Side-chain substitutions in a minibinder for a DUF2147 protein

The target is a DUF2147 domain-containing protein from Sphingobacteriaceae. Its site spans several strands and their adjoining loops.

Target sequence: MNATVITLFLCLFTSQTKIVEPKTPANLILGKWMSTQKNLIVEVYREDNEFRAKVFWFSDKDNTSKPMASRTDWRNPDENLRKRKLLGMDILKDLQYNSESKRWEDGLIYDPVSGREWSSVAYFDDQGNLKVKGYWHFEFISKTLTFSKIGS

Starting binder, 67 residues: SYSDMPFEEFKEVARKKIEELAGKAVADKLLSDPDEVRANSDFQTGFGLFAGNSPENDVTIDDDDSQ

Backbone model:
């Protein structure tokens, strides 16, 4: 192989390994978000043509005898999932961006405290905080969590 | 807001609104199991993720969030 071919090949590889997600309205949700209670950080990411969120960190100050890394999803109704760690598990999935409503819709949110799953939507408030609503059948039967973006 | 309402009052209000939105048959089906209705409408435990018993996870429903 001549030097020109090798040089172009290496440049293309290094350039393409640094692909940055496009700054589209749908991608504004990506990244790490801290709850306003400052006891939970989630990481919103894309996978399989959907948006998801996984538990990145949570406070274990409520029971110092059970450190964060040791806590499991033991209330899950599926016995095969009960040994999974809370740290790193998905709590939001199936979210699809809707450009007309400016919301991420048709999602599911999981609560490991109750072992229950609800329908979910996510959207920004006027201050740029992320609202994540879990609802039962109709959005008026709901609870909303508020998150702020983690800075650099 | 619905989260400030006693459960029996909430259940009556929710039934009427579900009937208006989706009809009596849907309301009857959704509200047929009182334990399930309570579990999915008692917001202190159903969505208190990792906060444990924190009241700061109680959020006023919902119209200002939708706008």
């Amino acid at each position: 192989m001549n030097a020109t071919v090798i040089t172009l090949f290496l440049c293309l590889f290094t350039s393409q390994t640094k692909i940055v997600e496009p700054k589209t309205p749908a991608n504004l949700i990506l990244g790490k978000w801290m709850s306003t209670q400052k006891n939970l950080i989630v990481e919103v990411y894309r996978e399989d043509n959907e948006f998801r969120a996984k538990v990145f960190w949570f406070s274990d100050k409520d029971n110092t005898s059970k450190p964060m890394a040791s806590r499991t999803d033991w209330r899950n109704p599926d016995e095969n999932l009960r040994k999974r760690k809370l740290l790193g598990m998905d709590i939001l999935k199936d979210l699809q961006y809707n450009s007309e409503s400016k919301r991420w819709e048709d999602g599911l949110i999981y609560d490991p405290v109750s072992g229950r799953e609800w329908s979910s939507v996510a959207y920004f408030d006027d201050q740029g905080n992320l609202k994540v609503k879990g609802y039962w059948h109709f959005e008026f039967i709901s609870k909303t969590l508020t998150f702020s973006k983690i800075g650099s | 807001s619905y989260s400030d309402m006693p459960f029996e009052e909430f259940k009556e209000v929710a039934r009427k609104k579900i009937e208006e939105l989706a009809g009596k048959a849907v309301a009857d089906k959704l509200l047929s199991d009182p334990d399930e209705v309570r579990a999915n409408s008692d917001f202190q435990t159903g969505f208190g993720l990792f906060a444990g018993n924190s009241p700061e996870n109680d959020v006023t429903i919902d119209d200002d969030d939708s706008q």

On the target, the strands present Leu40, Phe58, Arg116, Trp118, Trp136 and Ile141 through Leu145, while one loop carries His137, Phe138 and Phe140. All structures here are modeled, and every effect on binding is a prediction rather than a measurement. Each variant is built from and compared with the template, the best design so far.

1. Does the binder bind the target better with Leu30Pro + Phe43Met + Phe47Ser? Result: No, it is predicted to bind far worse. In the template, Leu30 rests against target His137, Phe43 against target residues 141 to 143, and Phe47 among target Ile109, Trp118 and Leu145. The variant has no reliable pose. Proline may disrupt the second helix while two aromatic rings are lost, but these effects cannot be separated.

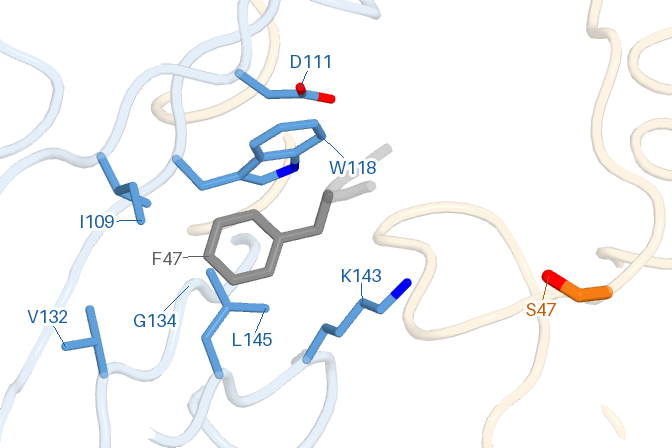
Phe47Ser on the template's pose, with the old side chain gray, the new one orange, and target residues including Ile109, Trp118 and Leu145 blue. Here and below, any dashes link polar atoms that lie close in one sampled model; the description keeps to bonds found in a majority of the models.

2. What happens to binding of the target when the binder carries Asp58Glu? Result: Binding probably stays level. Binder Asp58 lies in a loop and makes no lasting contact. The pose shifts, and the longer glutamate approaches the like charge of target Asp62, apparently at little cost. The template is unchanged.

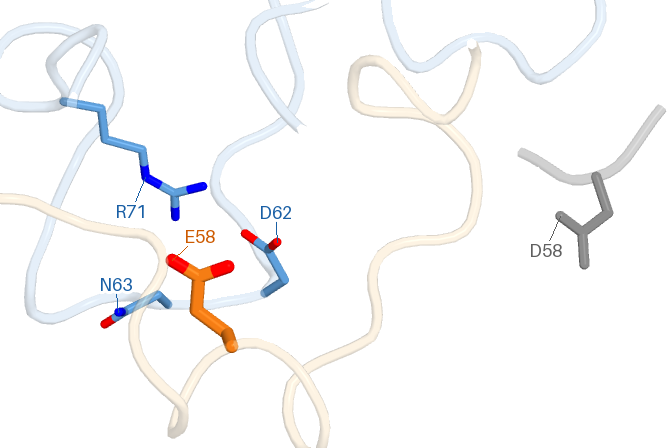
Asp58Glu near target Asp62, Asn63 and Arg71, with the old binder laid onto the new pose.

3. What is Ala51Gly likely to do to binding? Result: Likely nothing. This loop alanine only grazes target Asn39, and glycine brushes target Asn39 and Asp60. The methyl group seems to contribute little, and the substitution is not kept.

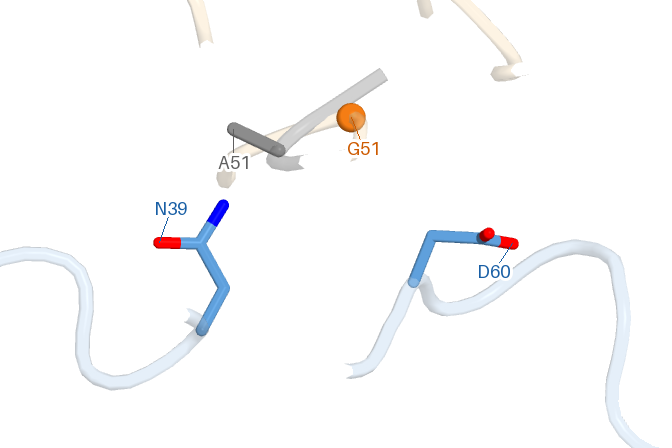
Ala51Gly beside target Asn39 and Asp60.

4. Does the Phe43Asp variant retain less affinity for the target than the template? Result: Yes, it is predicted to retain less. Phe43, in the binder's third helix, lies against target Ile141, Ser142 and Lys143. The variant cannot be placed with confidence, but a short, charged side chain that is costly to bury is plausibly a poor replacement for a ring covering this strand.

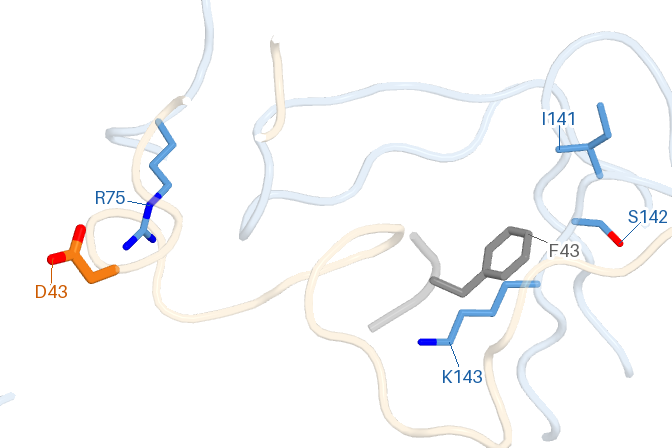
Phe43Asp on the template's pose, with target Ile141, Ser142 and Lys143.

5. Does the binder bind the target better with Ile18Ala + Ala39Gly + Ile61Leu? Result: No, predicted binding is worse. Binder Ile18, in the first helix, meets target Phe138 and Phe140. Ala39, in the third, meets target Arg116, while binder loop residue Ile61 has no steady partner. No dependable pose emerges. Lost hydrophobic contact and a helix loosened by glycine are both possible causes.

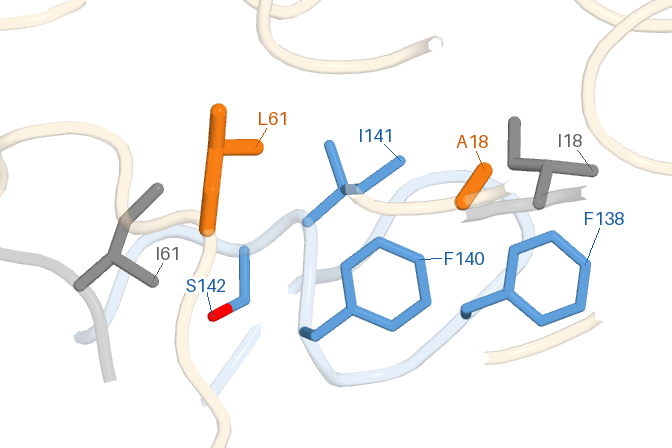
Ile18Ala and Ile61Leu with target Phe138, Phe140, Ile141 and Ser142.

6. What happens to binding when the binder carries Ala39Gly + Phe43Met + Gln44Glu? Result: Binding probably deteriorates. All three sit in the binder's third helix, where Ala39 and Phe43 touch the target and Gln44 makes no consistent contact. The new pose is uncertain. Flexible methionine may cover the strand less well than a flat ring, though the glycine or added charge could also be responsible.

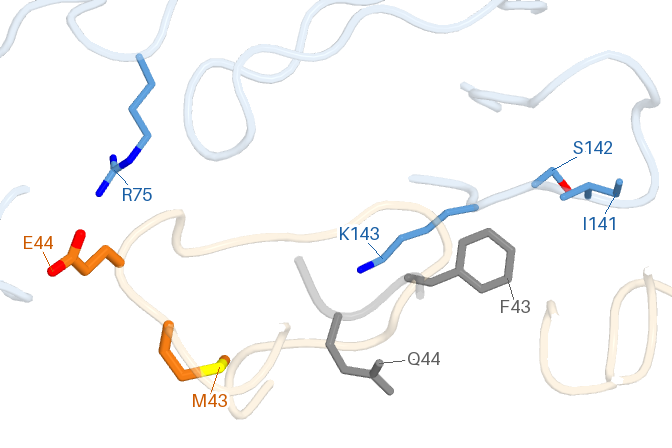
Phe43Met and Gln44Glu on the template's pose, near target Arg75, Ile141 and Lys143.

7. What is Ser66Arg likely to do to binding? Result: Likely diminish it. Ser66 lies in the binder's tail without a stable target partner, and the variant yields no trustworthy pose. The contacts do not explain this loss.

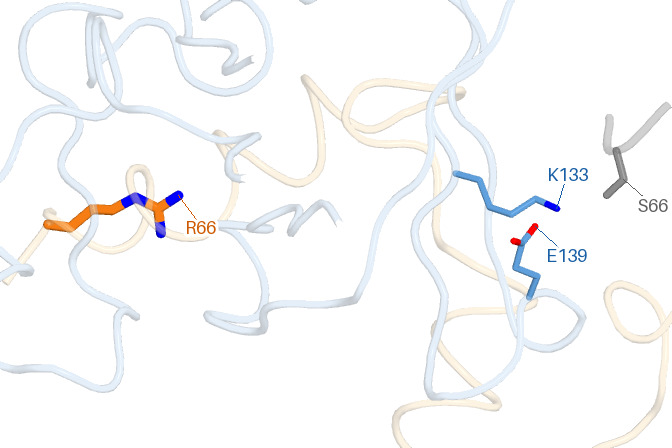
Ser66Arg on the template's pose, with target Lys133 and Glu139.

8. Does the Ala22Arg variant retain less affinity than the template? Result: No, it is predicted to hold far more. In the binder's first helix, Ala22 reaches only target Phe138, whereas arginine lies against both Phe138 and Phe140. Its long chain and flat, cationic tip suit aromatic rings, which may explain the gain. The pose also shifts: binder Ile18 adds contacts with target Trp136 and Ile141, and binder Glu36 trades its salt bridge with target Arg116 for a hydrogen bond to Trp136. Binder Leu21 leaves target Phe138, and binder Asn40 loses its hydrogen bond to target Trp118. This variant becomes the template.

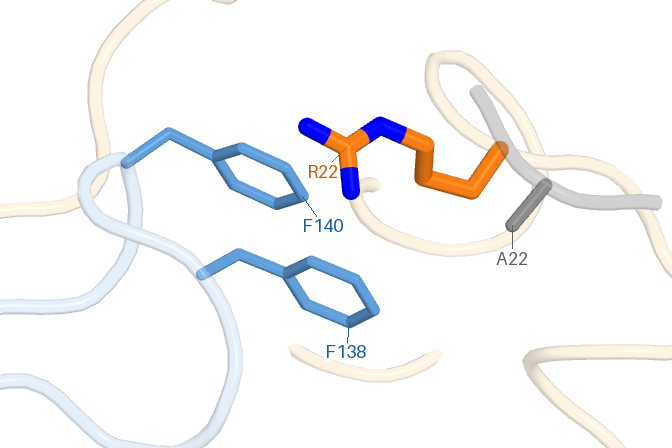
Ala22Arg with target Phe138 and Phe140.

9. Does the binder bind the target better with Leu30Tyr + Phe50Trp + Asn57Ser? Result: No, it is expected to bind far worse. Binder Tyr30 keeps leucine's partners, target His137 and Phe138. Binder Trp50 retains target Leu40 and Pro112 but exchanges Phe58 and Leu86 for Val55 and Ile91, losing a backbone hydrogen bond to Asn39. Binder Ser57 gives up asparagine's faint contacts. The pose shifts, and binder Arg22 parts from target Phe140. The bulkier rings may displace the binder, though no substitution is isolated.

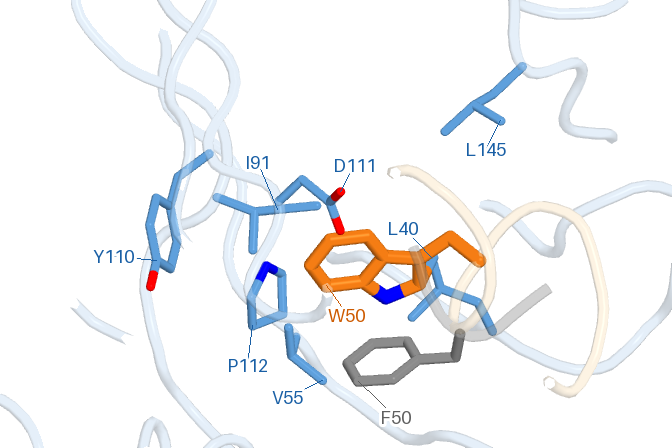
Phe50Trp among target Leu40, Val55, Ile91 and Pro112.

10. What happens to binding when the binder carries Arg22Ile + Phe43Ser + Asp65Tyr? Result: Binding probably deteriorates sharply. In this template, Phe43 is surrounded by target Trp118, Gly134 to Trp136, and Ile141 to Lys143, while binder Arg22 and Asp65 both touch target Phe140. The variant's placement is unresolved. Serine is presumably too small and polar to replace the ring, and removing the helpful arginine may compound the loss.

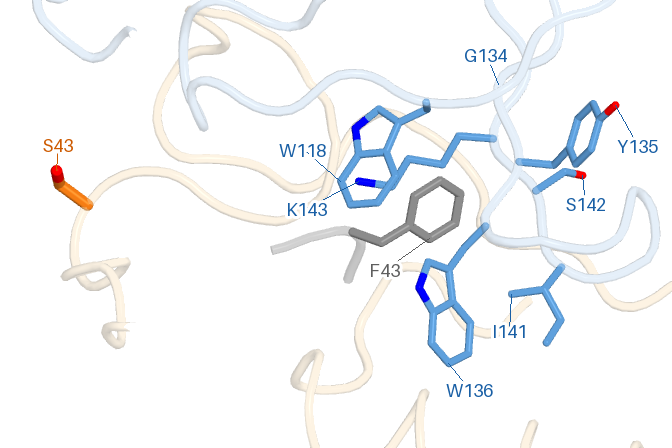
Phe43Ser on the template's pose, among target Trp118, Trp136, Ile141 and Lys143.

11. What is Asp62Ser likely to do to binding? Result: Likely nothing. This binder loop position stops resting against target Phe140 but keeps their backbone-to-backbone hydrogen bond, which may be why the side chain matters little. Binder Phe43 and Phe50 lose backbone hydrogen bonds without evident penalty. The template stays as it is.

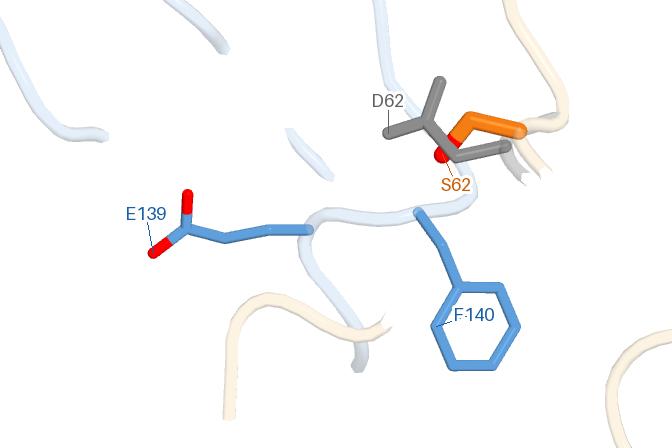
Asp62Ser beside target Glu139 and Phe140.

12. Does the Phe47Asp + Leu49Phe + Ala51Gly variant retain less affinity than the template? Result: No, its predicted affinity is about the same. Binder Asp47 gives up the ring's contacts, including target Ile109, Trp118 and Leu145, and only skims Asp111 and Val113. Binder position 49 moves from target Leu40, Asp111 and Leu145 to the hydrophobic patch of Leu40, Val55, Phe58, Leu86 and Pro112. Binder Gly51 remains peripheral, and binder Thr60 gains hydrogen bonds to target Ser142. The gains may offset the missing ring, but the variant is not carried forward.

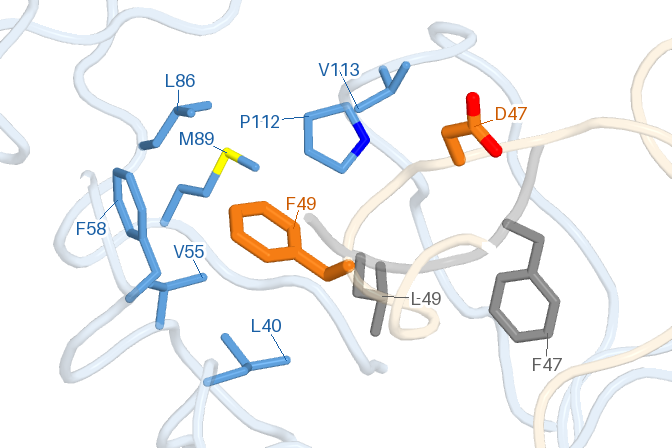
Leu49Phe and Phe47Asp with target Leu40, Phe58, Pro112 and Val113.

13. Does the binder bind the target better with Ile18Tyr + Leu21Ile + Asp42Val? Result: No, modeled binding is far worse. Binder Ile18 nestles among target Trp136, Phe138, Phe140 and Ile141, and binder Leu21 also touches that Phe140. Binder Asp42 forms a salt bridge with target Arg116, which valine cannot do. Tyrosine might also crowd the aromatic loop, but without a reliable pose the cause stays open.

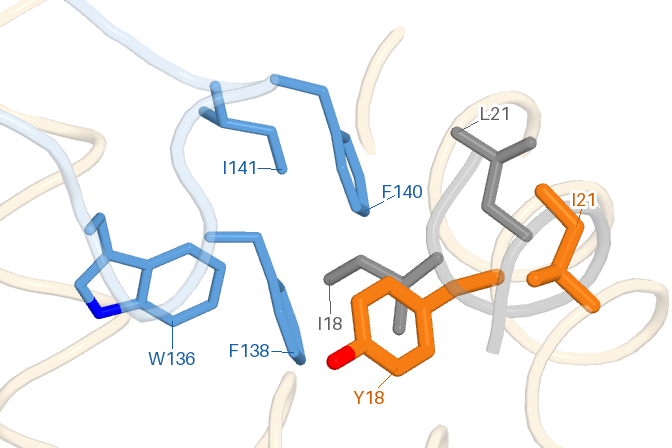
Ile18Tyr and Leu21Ile on the template's pose, with target Trp136, Phe138, Phe140 and Ile141.

14. What happens to binding when the binder carries Glu36Lys + Phe50His + Gly52Pro? Result: Binding probably deteriorates greatly. Binder Glu36 hydrogen-bonds to target Trp136 and His137, binder Phe50 covers the patch around target Leu40, and binder Gly52 grazes target Gln37. The variant's contacts are uncertain. Charge reversal, a more polar ring and a stiffened loop could each contribute.

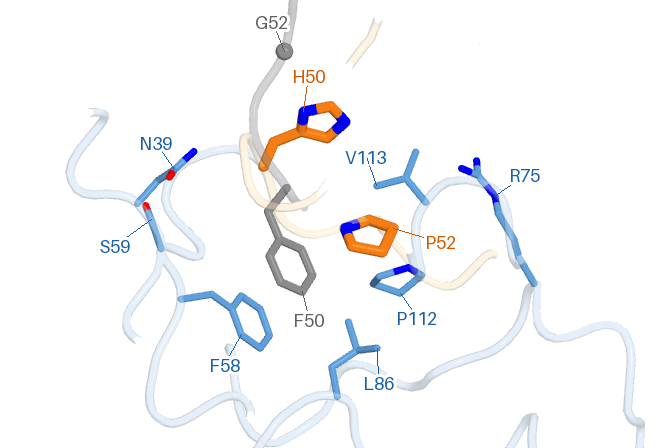
Phe50His and Gly52Pro near target Asn39, Phe58, Leu86 and Pro112.

15. What is Ala39Ile likely to do to binding? Result: Likely diminish it. Binder Ala39 sits against target Trp118, whereas isoleucine, despite its size, makes only glancing contact with target Arg116, Trp118 and Trp136. A bulky, branched side chain may fit poorly where the helix approaches the target closely.

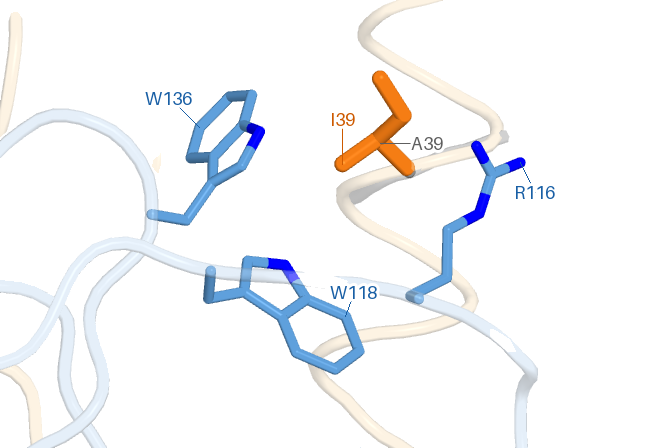
Ala39Ile with target Arg116, Trp118 and Trp136.

16. Does the Ala14Val + Ala39Ser + Asp62Ser variant retain less affinity than the template? Result: No, it is predicted to hold more. In the binder's first helix, Ala14 scarcely reaches target Ile141, while valine presses against both Ile141 and Trp136. Binder Ser39 trades contact with target Trp118 for a hydrogen bond to Trp136, from which binder Ile18 and Glu36 disengage. Binder Ser62 keeps the backbone bond to target Phe140. Since Asp62Ser alone is neutral, the gain plausibly comes from Val14, Ser39 or both. All three are kept.

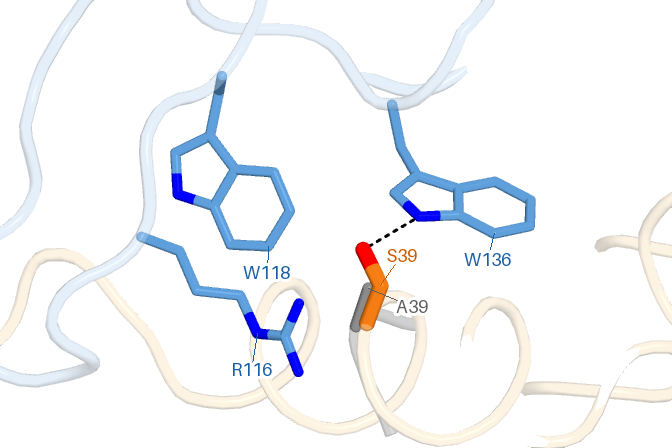
Ala39Ser with target Arg116, Trp118 and Trp136.

The best design overall carries Ala14Val + Ala22Arg + Ala39Ser + Asp62Ser. It is predicted to bind far better than the starting binder, with a confidently modeled interface.

Final sequence: SYSDMPFEEFKEVVRKKIEELRGKAVADKLLSDPDEVRSNSDFQTGFGLFAGNSPENDVTISDDDSQ

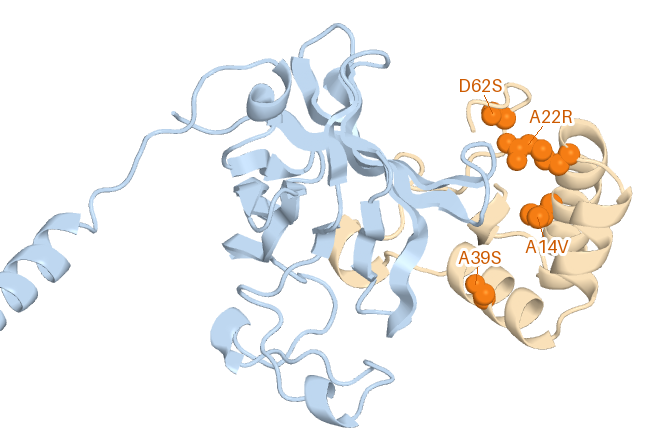
The whole final complex, with the target pale blue, the binder pale orange and the side chains that differ from the start as orange spheres.

The predictions favor a binder that encloses target Phe138 and Phe140 with aliphatic side chains at 18 and 21 and arginine at 22, the clearest single gain. Against the target's strands, they favor phenylalanine at binder position 43 and a small residue at 39, with serine there and valine at 14 doing well together around target Trp136. Combined substitutions give less direct support for binder Phe50 on the hydrophobic patch, and for acidic residues at 36 and 42 facing target His137 and Arg116. Binder Phe47 appears replaceable when neighboring contacts compensate, and positions 51, 58 and 62 tolerate the modest changes tried. The predictions argue against small polar residues at 43, branched bulk at 39 and, for unexplained reasons, arginine at 66.